Researcher: The target is a TIGR01244 family protein from Hoeflea phototrophica, possibly just one domain: MQVLASTGGTGVARGTLTPRRPLPKPCTQQFLPPLRPRRAASLQKTGIVMDLRPINETYSVAGQISAEDLEAIKAAGFKSIVCHRPDGEAPDQPGFDSVKQAAEALGLEVRHIPIGPMGVTADAVREMVDAIEEMPQPMLGYCRSGARSTSVYQHTAHLRG

The starting binder is a nanobody, numbered sequentially along its chain: QVQLQESGGGLEQPGGSLRLSCATSGVLSPLANMGWYRQAPGKQRELVATFWGLGAPEYADFVEGRFTISRDNAKNTVYLQMNGLRPEDTAVYYCHANDLDLDLGISSNYWGQGTQVTVSS

Predicted structure:
């Protein structure tokens, strides 16, 4: 296997003639440009409290959710949730058990497949394959920003039956 | 064998800027994770920013929009642009990569030796 680690960002480091790139991020309230990342998930103006990003027809990702988000998640048609964030990464982070209890009260299936700071492990990928095969779809994966939930799903691509 | 080499640290005043670079030798898979961690004296090493494979980068909450991670495919290099520096950003900054070989079941972690960033108070 032979590939440079090289899918770098576009544009921002480049000089003047930038294409109309997507901003390096959803950072803002009234568009003071640098959004606090934590408010980037606020979609209250659209009736959705968090930023959902579909990966395909059966899997979407989001940043950290809380129990208050779960009614909207269910109303959007999701049947299951996988948390990829270890507990205790931030002092104000909702614990997985509190999200789990609230999700189960609404009839959503939920699993915890934590992906720690050192990276995606083979065990996590195998657990994620199991979740994809066993849990009802569509499925929502979440972590702090959705990035780990996207990455572990990409690792399952050749293993999904 | 993958090796990572950081550069660009130094001493800066509050509000100042630094740009860290991490050059990679060797080969990582396209889904490898690569980014920056930091460790202040007496504290645990913590994520600053990382690319999780091919997707958008993830930033720690304390970054608050001040740092931007980027990469340059032609140079096999990942950068961390650090703006709005604060005394609490003082730490050793480490480049990190994680590469997973699913066929062998092996997760490999690579670390650079670190570059010191010091922000005066």

How does it sit?

Modeller: These structures and binding effects are computed, not measured, and may be mistaken. The binder's Y37, H96, N98 and W111 gather around the target's P117–V120 loop, while its W52 lies between that loop and target A147 and R148. Binder E58 forms salt bridges with target R144 and R148, and binder D61 with R144. The binder's L31, L100 and L102 rest against target helices.

Researcher: Binder L104, in CDR3, has no steady target contact. Does L104T compromise predicted binding?

Modeller: No, it's a predicted improvement, and this becomes the parent sequence. Threonine makes no steady contact either, but the pose shifts: binder W52 gains target S151, while binder L100 loses H155. The benefit is presumably indirect.

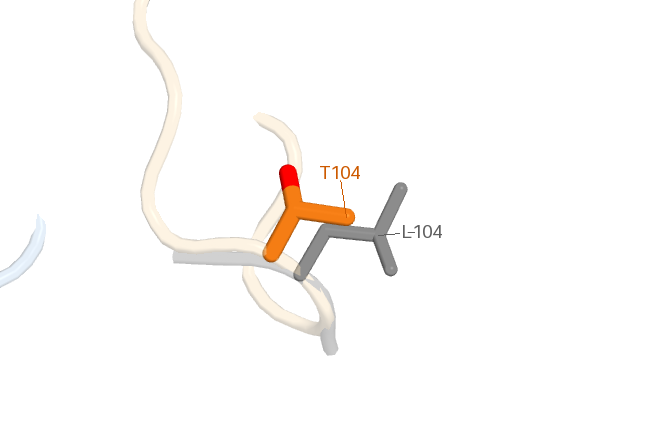
L104T, with no target residue close enough to draw; close-ups show old side chains gray, new ones orange and target residues blue. These views use one predicted model apiece and draw its polar contacts as dashes; the text goes by what most predictions agree on, which may be fewer bonds.

Researcher: Neighbouring D103 also lacks a steady contact. Say what D103R does to the interaction.

Modeller: It loosens the modelled interaction. Arginine finds no partner, and binder W52 slips off target S151. Reversing the charge may disturb CDR3.

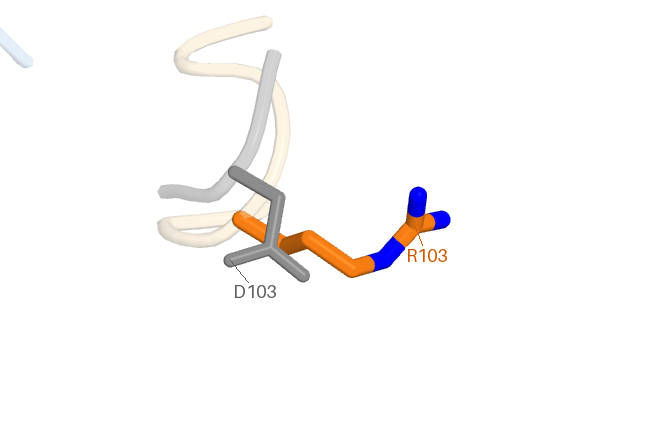
D103R, with no target residue within drawing range.

Researcher: Binder H96, in CDR3, leans on target M118. Any binding benefit from H96Y?

Modeller: None; it's a predicted liability. Tyrosine keeps that contact and hydrogen-bonds to M118's backbone. But the pose moves, and although binder L100 regains H155, it loses V120, and binder Y37 loses M118. The larger ring may displace its neighbours.

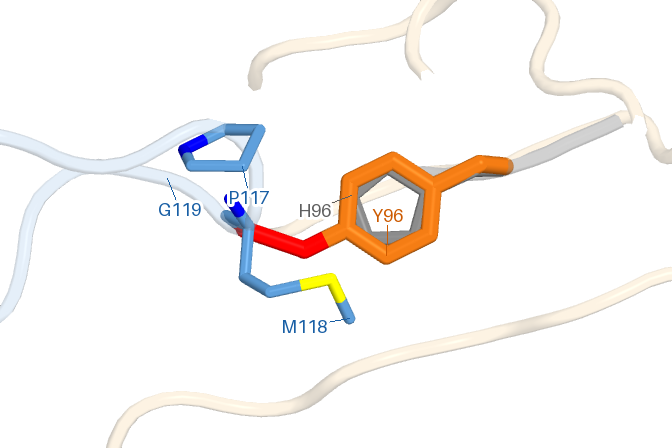
H96Y with target P117, M118 and G119, the old binder laid onto the new pose.

Researcher: I only have budget for variants that improve binding. CDR1's L31 sits against target Q154 and H155. Does L31G qualify?

Modeller: It doesn't; predicted binding falls sharply, and no reliable pose emerges. Glycine removes a side chain that probably braces CDR1 against that helix.

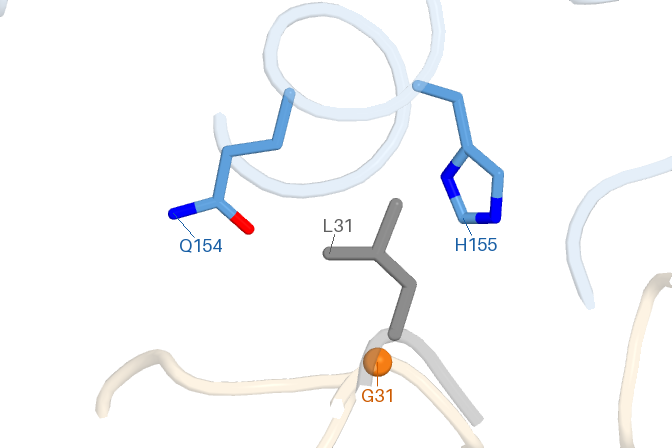
L31G on the earlier pose, with target Q154 and H155.

Researcher: CDR1's N33 grazes target M118, G119, V120 and S151, and CDR2's E58 pairs with R144 and R148. With N33S and E58R, would you call the binder stronger or weaker?

Modeller: Much weaker in the prediction, with no trustworthy placement. Arginine facing two target arginines suggests repulsion, but the two substitutions can't be judged separately.

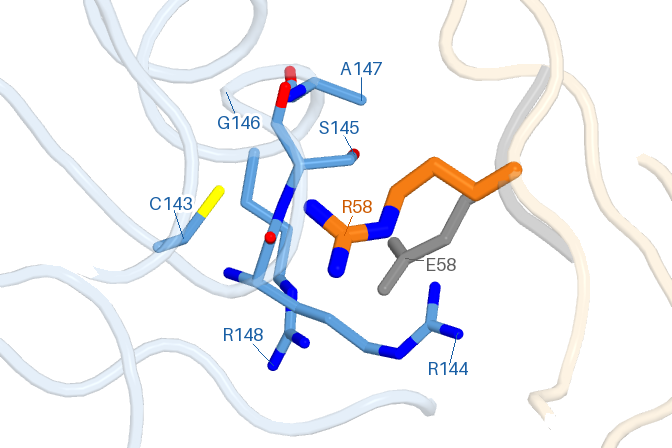
E58R on the earlier pose, with target C143 through R148.

Researcher: CDR3's N109 only brushes target M118. Does N109I compromise binding relative to the parent sequence?

Modeller: Yes, severely, by prediction; the docking becomes uncertain. So faint a contact doesn't explain that.

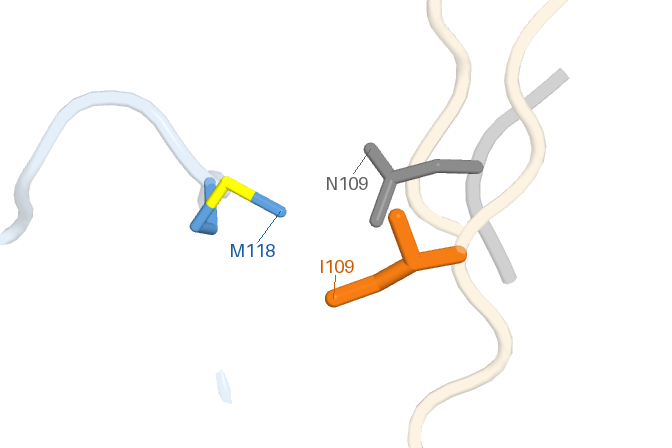
N109I with target M118.

Researcher: Back to binder L31, against target Q154 and H155. Say what L31V does.

Modeller: It greatly loosens the predicted interaction, leaving no dependable pose. Valine is hydrophobic but shorter, so together with glycine it suggests that leucine's reach matters.

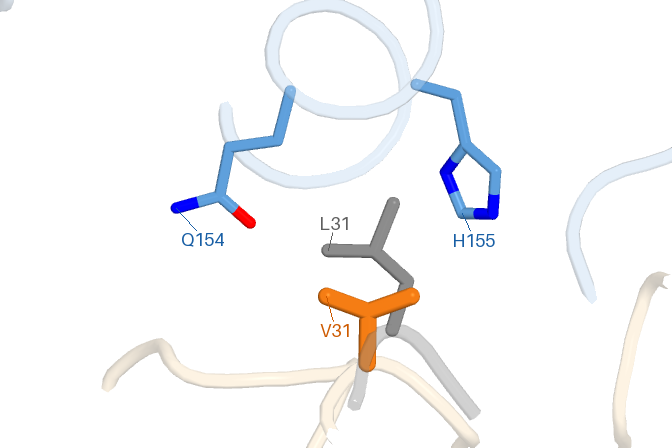
L31V on the earlier pose, with target Q154 and H155.

Researcher: CDR3's N98 touches target M118 and G119 and hydrogen-bonds to M118's backbone. Any benefit from N98Y?

Modeller: Yes, a predicted benefit, so it joins the parent sequence. Tyrosine covers M118, G119 and V120 and hydrogen-bonds to V120's backbone instead. As the pose shifts, binder E58 trades its R148 salt bridge for packing and a hydrogen bond with S145, and binder L100 leaves V120. The ring probably suits this fairly nonpolar loop by covering more of it while still bonding to its backbone.

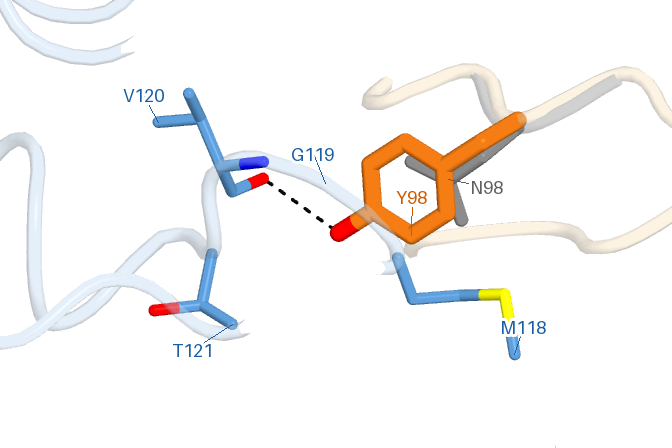
N98Y with target M118 through T121, the old binder laid onto the new pose.

Researcher: CDR1's L28 has no steady contact, and CDR2's L54 just skims target Q154. Does L28I with L54F earn a place in my budget?

Modeller: It doesn't; expected binding drops steeply, with no convincing pose. The old contacts don't reveal why, or which substitution is responsible.

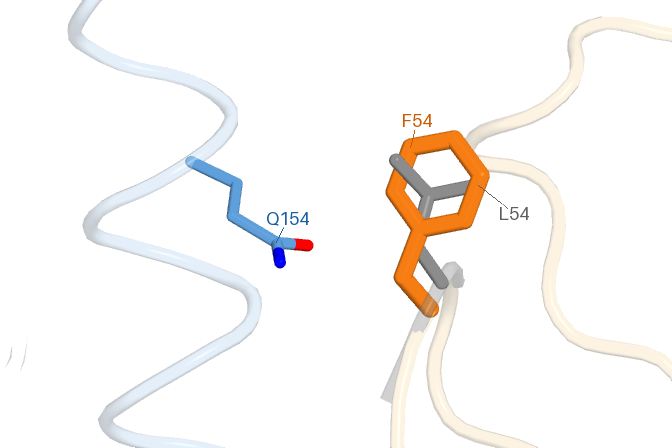
L54F on the earlier pose, with target Q154.

Researcher: CDR1's M34 makes no steady contact, and CDR3's G105 scarcely reaches target A122. Would M34L with G105L give a stronger or weaker binder?

Modeller: Stronger, as modelled, and both enter the parent sequence. L105 settles against A122, while L34 has no steady contact. In the shifted pose, binder E58 leaves S145 and recovers its R148 salt bridge, and binder L100 regains H155. Leucine against alanine is a plausible hydrophobic gain, but the credit belongs to the pair.

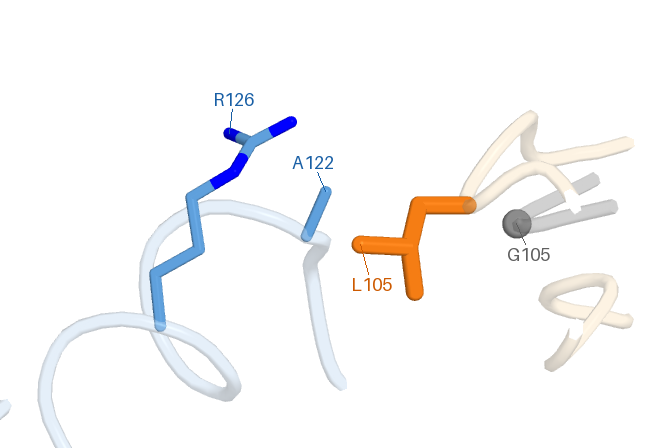
G105L with target A122 and R126.

Researcher: CDR2's G55 has no steady target contact. Does G55I compromise binding?

Modeller: Yes, heavily, in the prediction, and no pose is credible. The loop may need glycine's backbone freedom, or lack room for a branched side chain.

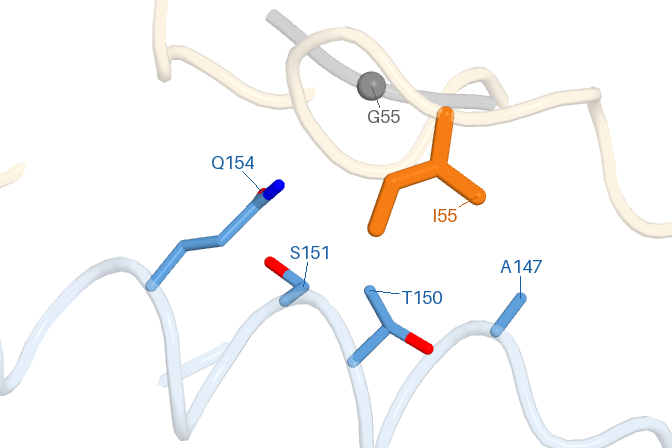
G55I with target A147, T150, S151 and Q154.

Researcher: Binder D103 still lacks a steady partner. Say what D103R does in the current parent sequence.

Modeller: It loosens the predicted interaction again, now drastically, leaving the placement unresolved. Contacts don't account for it, though added positive charge may be unwelcome near this arginine-bearing site.

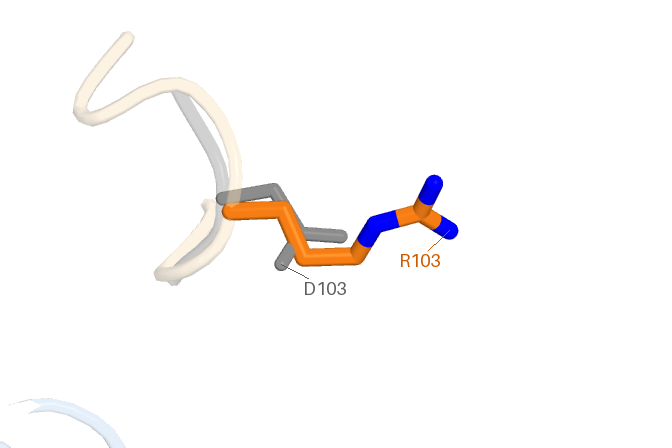
D103R, with no target residue near enough to show.

Researcher: Binder G55 holds no steady contact, and A56 lightly touches target A147. Any benefit from G55I with A56G?

Modeller: None; it's a major predicted liability, without a reliable pose. G55I does that alone, so the neighbouring glycine offers no evident rescue.

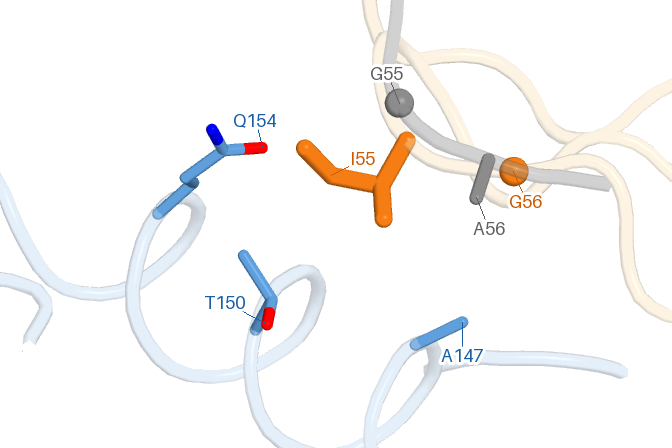
G55I and A56G with target A147, T150 and Q154.

Researcher: Binder N33 now hydrogen-bonds to target M118's backbone. Does N33P qualify for my budget?

Modeller: It doesn't; computed binding goes far down, and the pose is uncertain. Proline can't donate that hydrogen bond and may also distort CDR1.

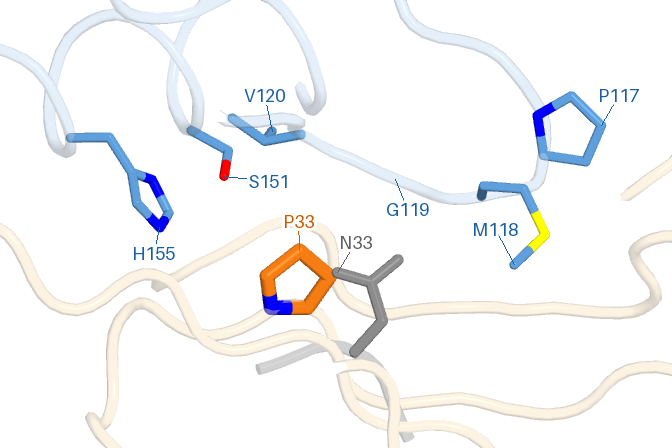
N33P with target P117 through V120, S151 and H155.

Researcher: CDR1's P30 makes glancing contact with target S6. With P30T, stronger or weaker?

Modeller: Predicted to be far weaker. The pose shifts, and threonine has no steady contact. Proline's rigidity may help position neighbouring L31.

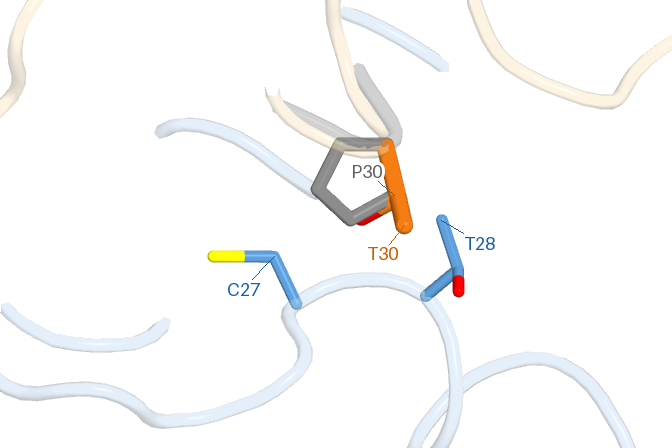
P30T with target C27 and T28, the old binder laid onto the new pose.

Researcher: Which design comes out best overall?

Modeller: The one carrying M34L, N98Y, L104T and G105L: QVQLQESGGGLEQPGGSLRLSCATSGVLSPLANLGWYRQAPGKQRELVATFWGLGAPEYADFVEGRFTISRDNAKNTVYLQMNGLRPEDTAVYYCHAYDLDLDTLISSNYWGQGTQVTVSS

Its predicted binding is far better than the starting design's, and its interface is modelled with confidence.

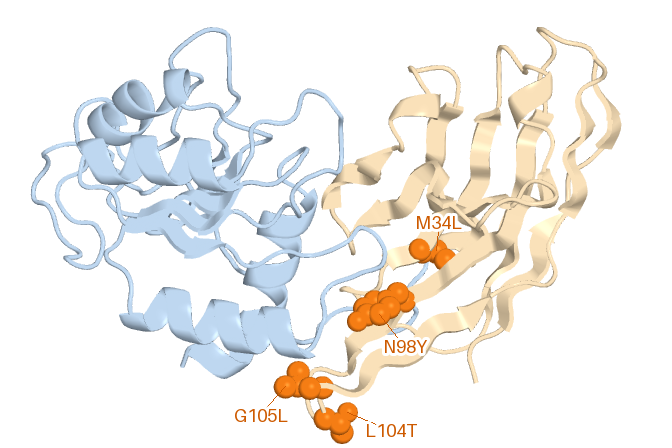
The final complex, target pale blue and binder pale orange, with side chains that differ from the start as orange spheres.

Researcher: So what does this target want from a binder?

Modeller: The predictions favor covering the target's P117–V120 loop with rings while hydrogen-bonding to its backbone. The binder's Y98 does both, N33 bonds to M118's backbone, and Y37, L47 and H96 add packing. Binder W52 spans that loop and the helix bearing A147, R148 and S151.

They favor acidic partners for the target's arginines: binder E58 for R148 and D61 for R144, which also bonds to binder Y59's backbone. On the helices they favor leucines, with binder L31 against Q154 and H155, L100 and L102 against H155, and L100 and L105 against A122.

In the binder, they argue against shortening L31, putting tyrosine at 96, proline at 33 or arginine at 103, and probably against reversing E58's charge. P30, G55 and N109 are also best kept, since replacing them is predicted to cost heavily even though they hardly meet the target.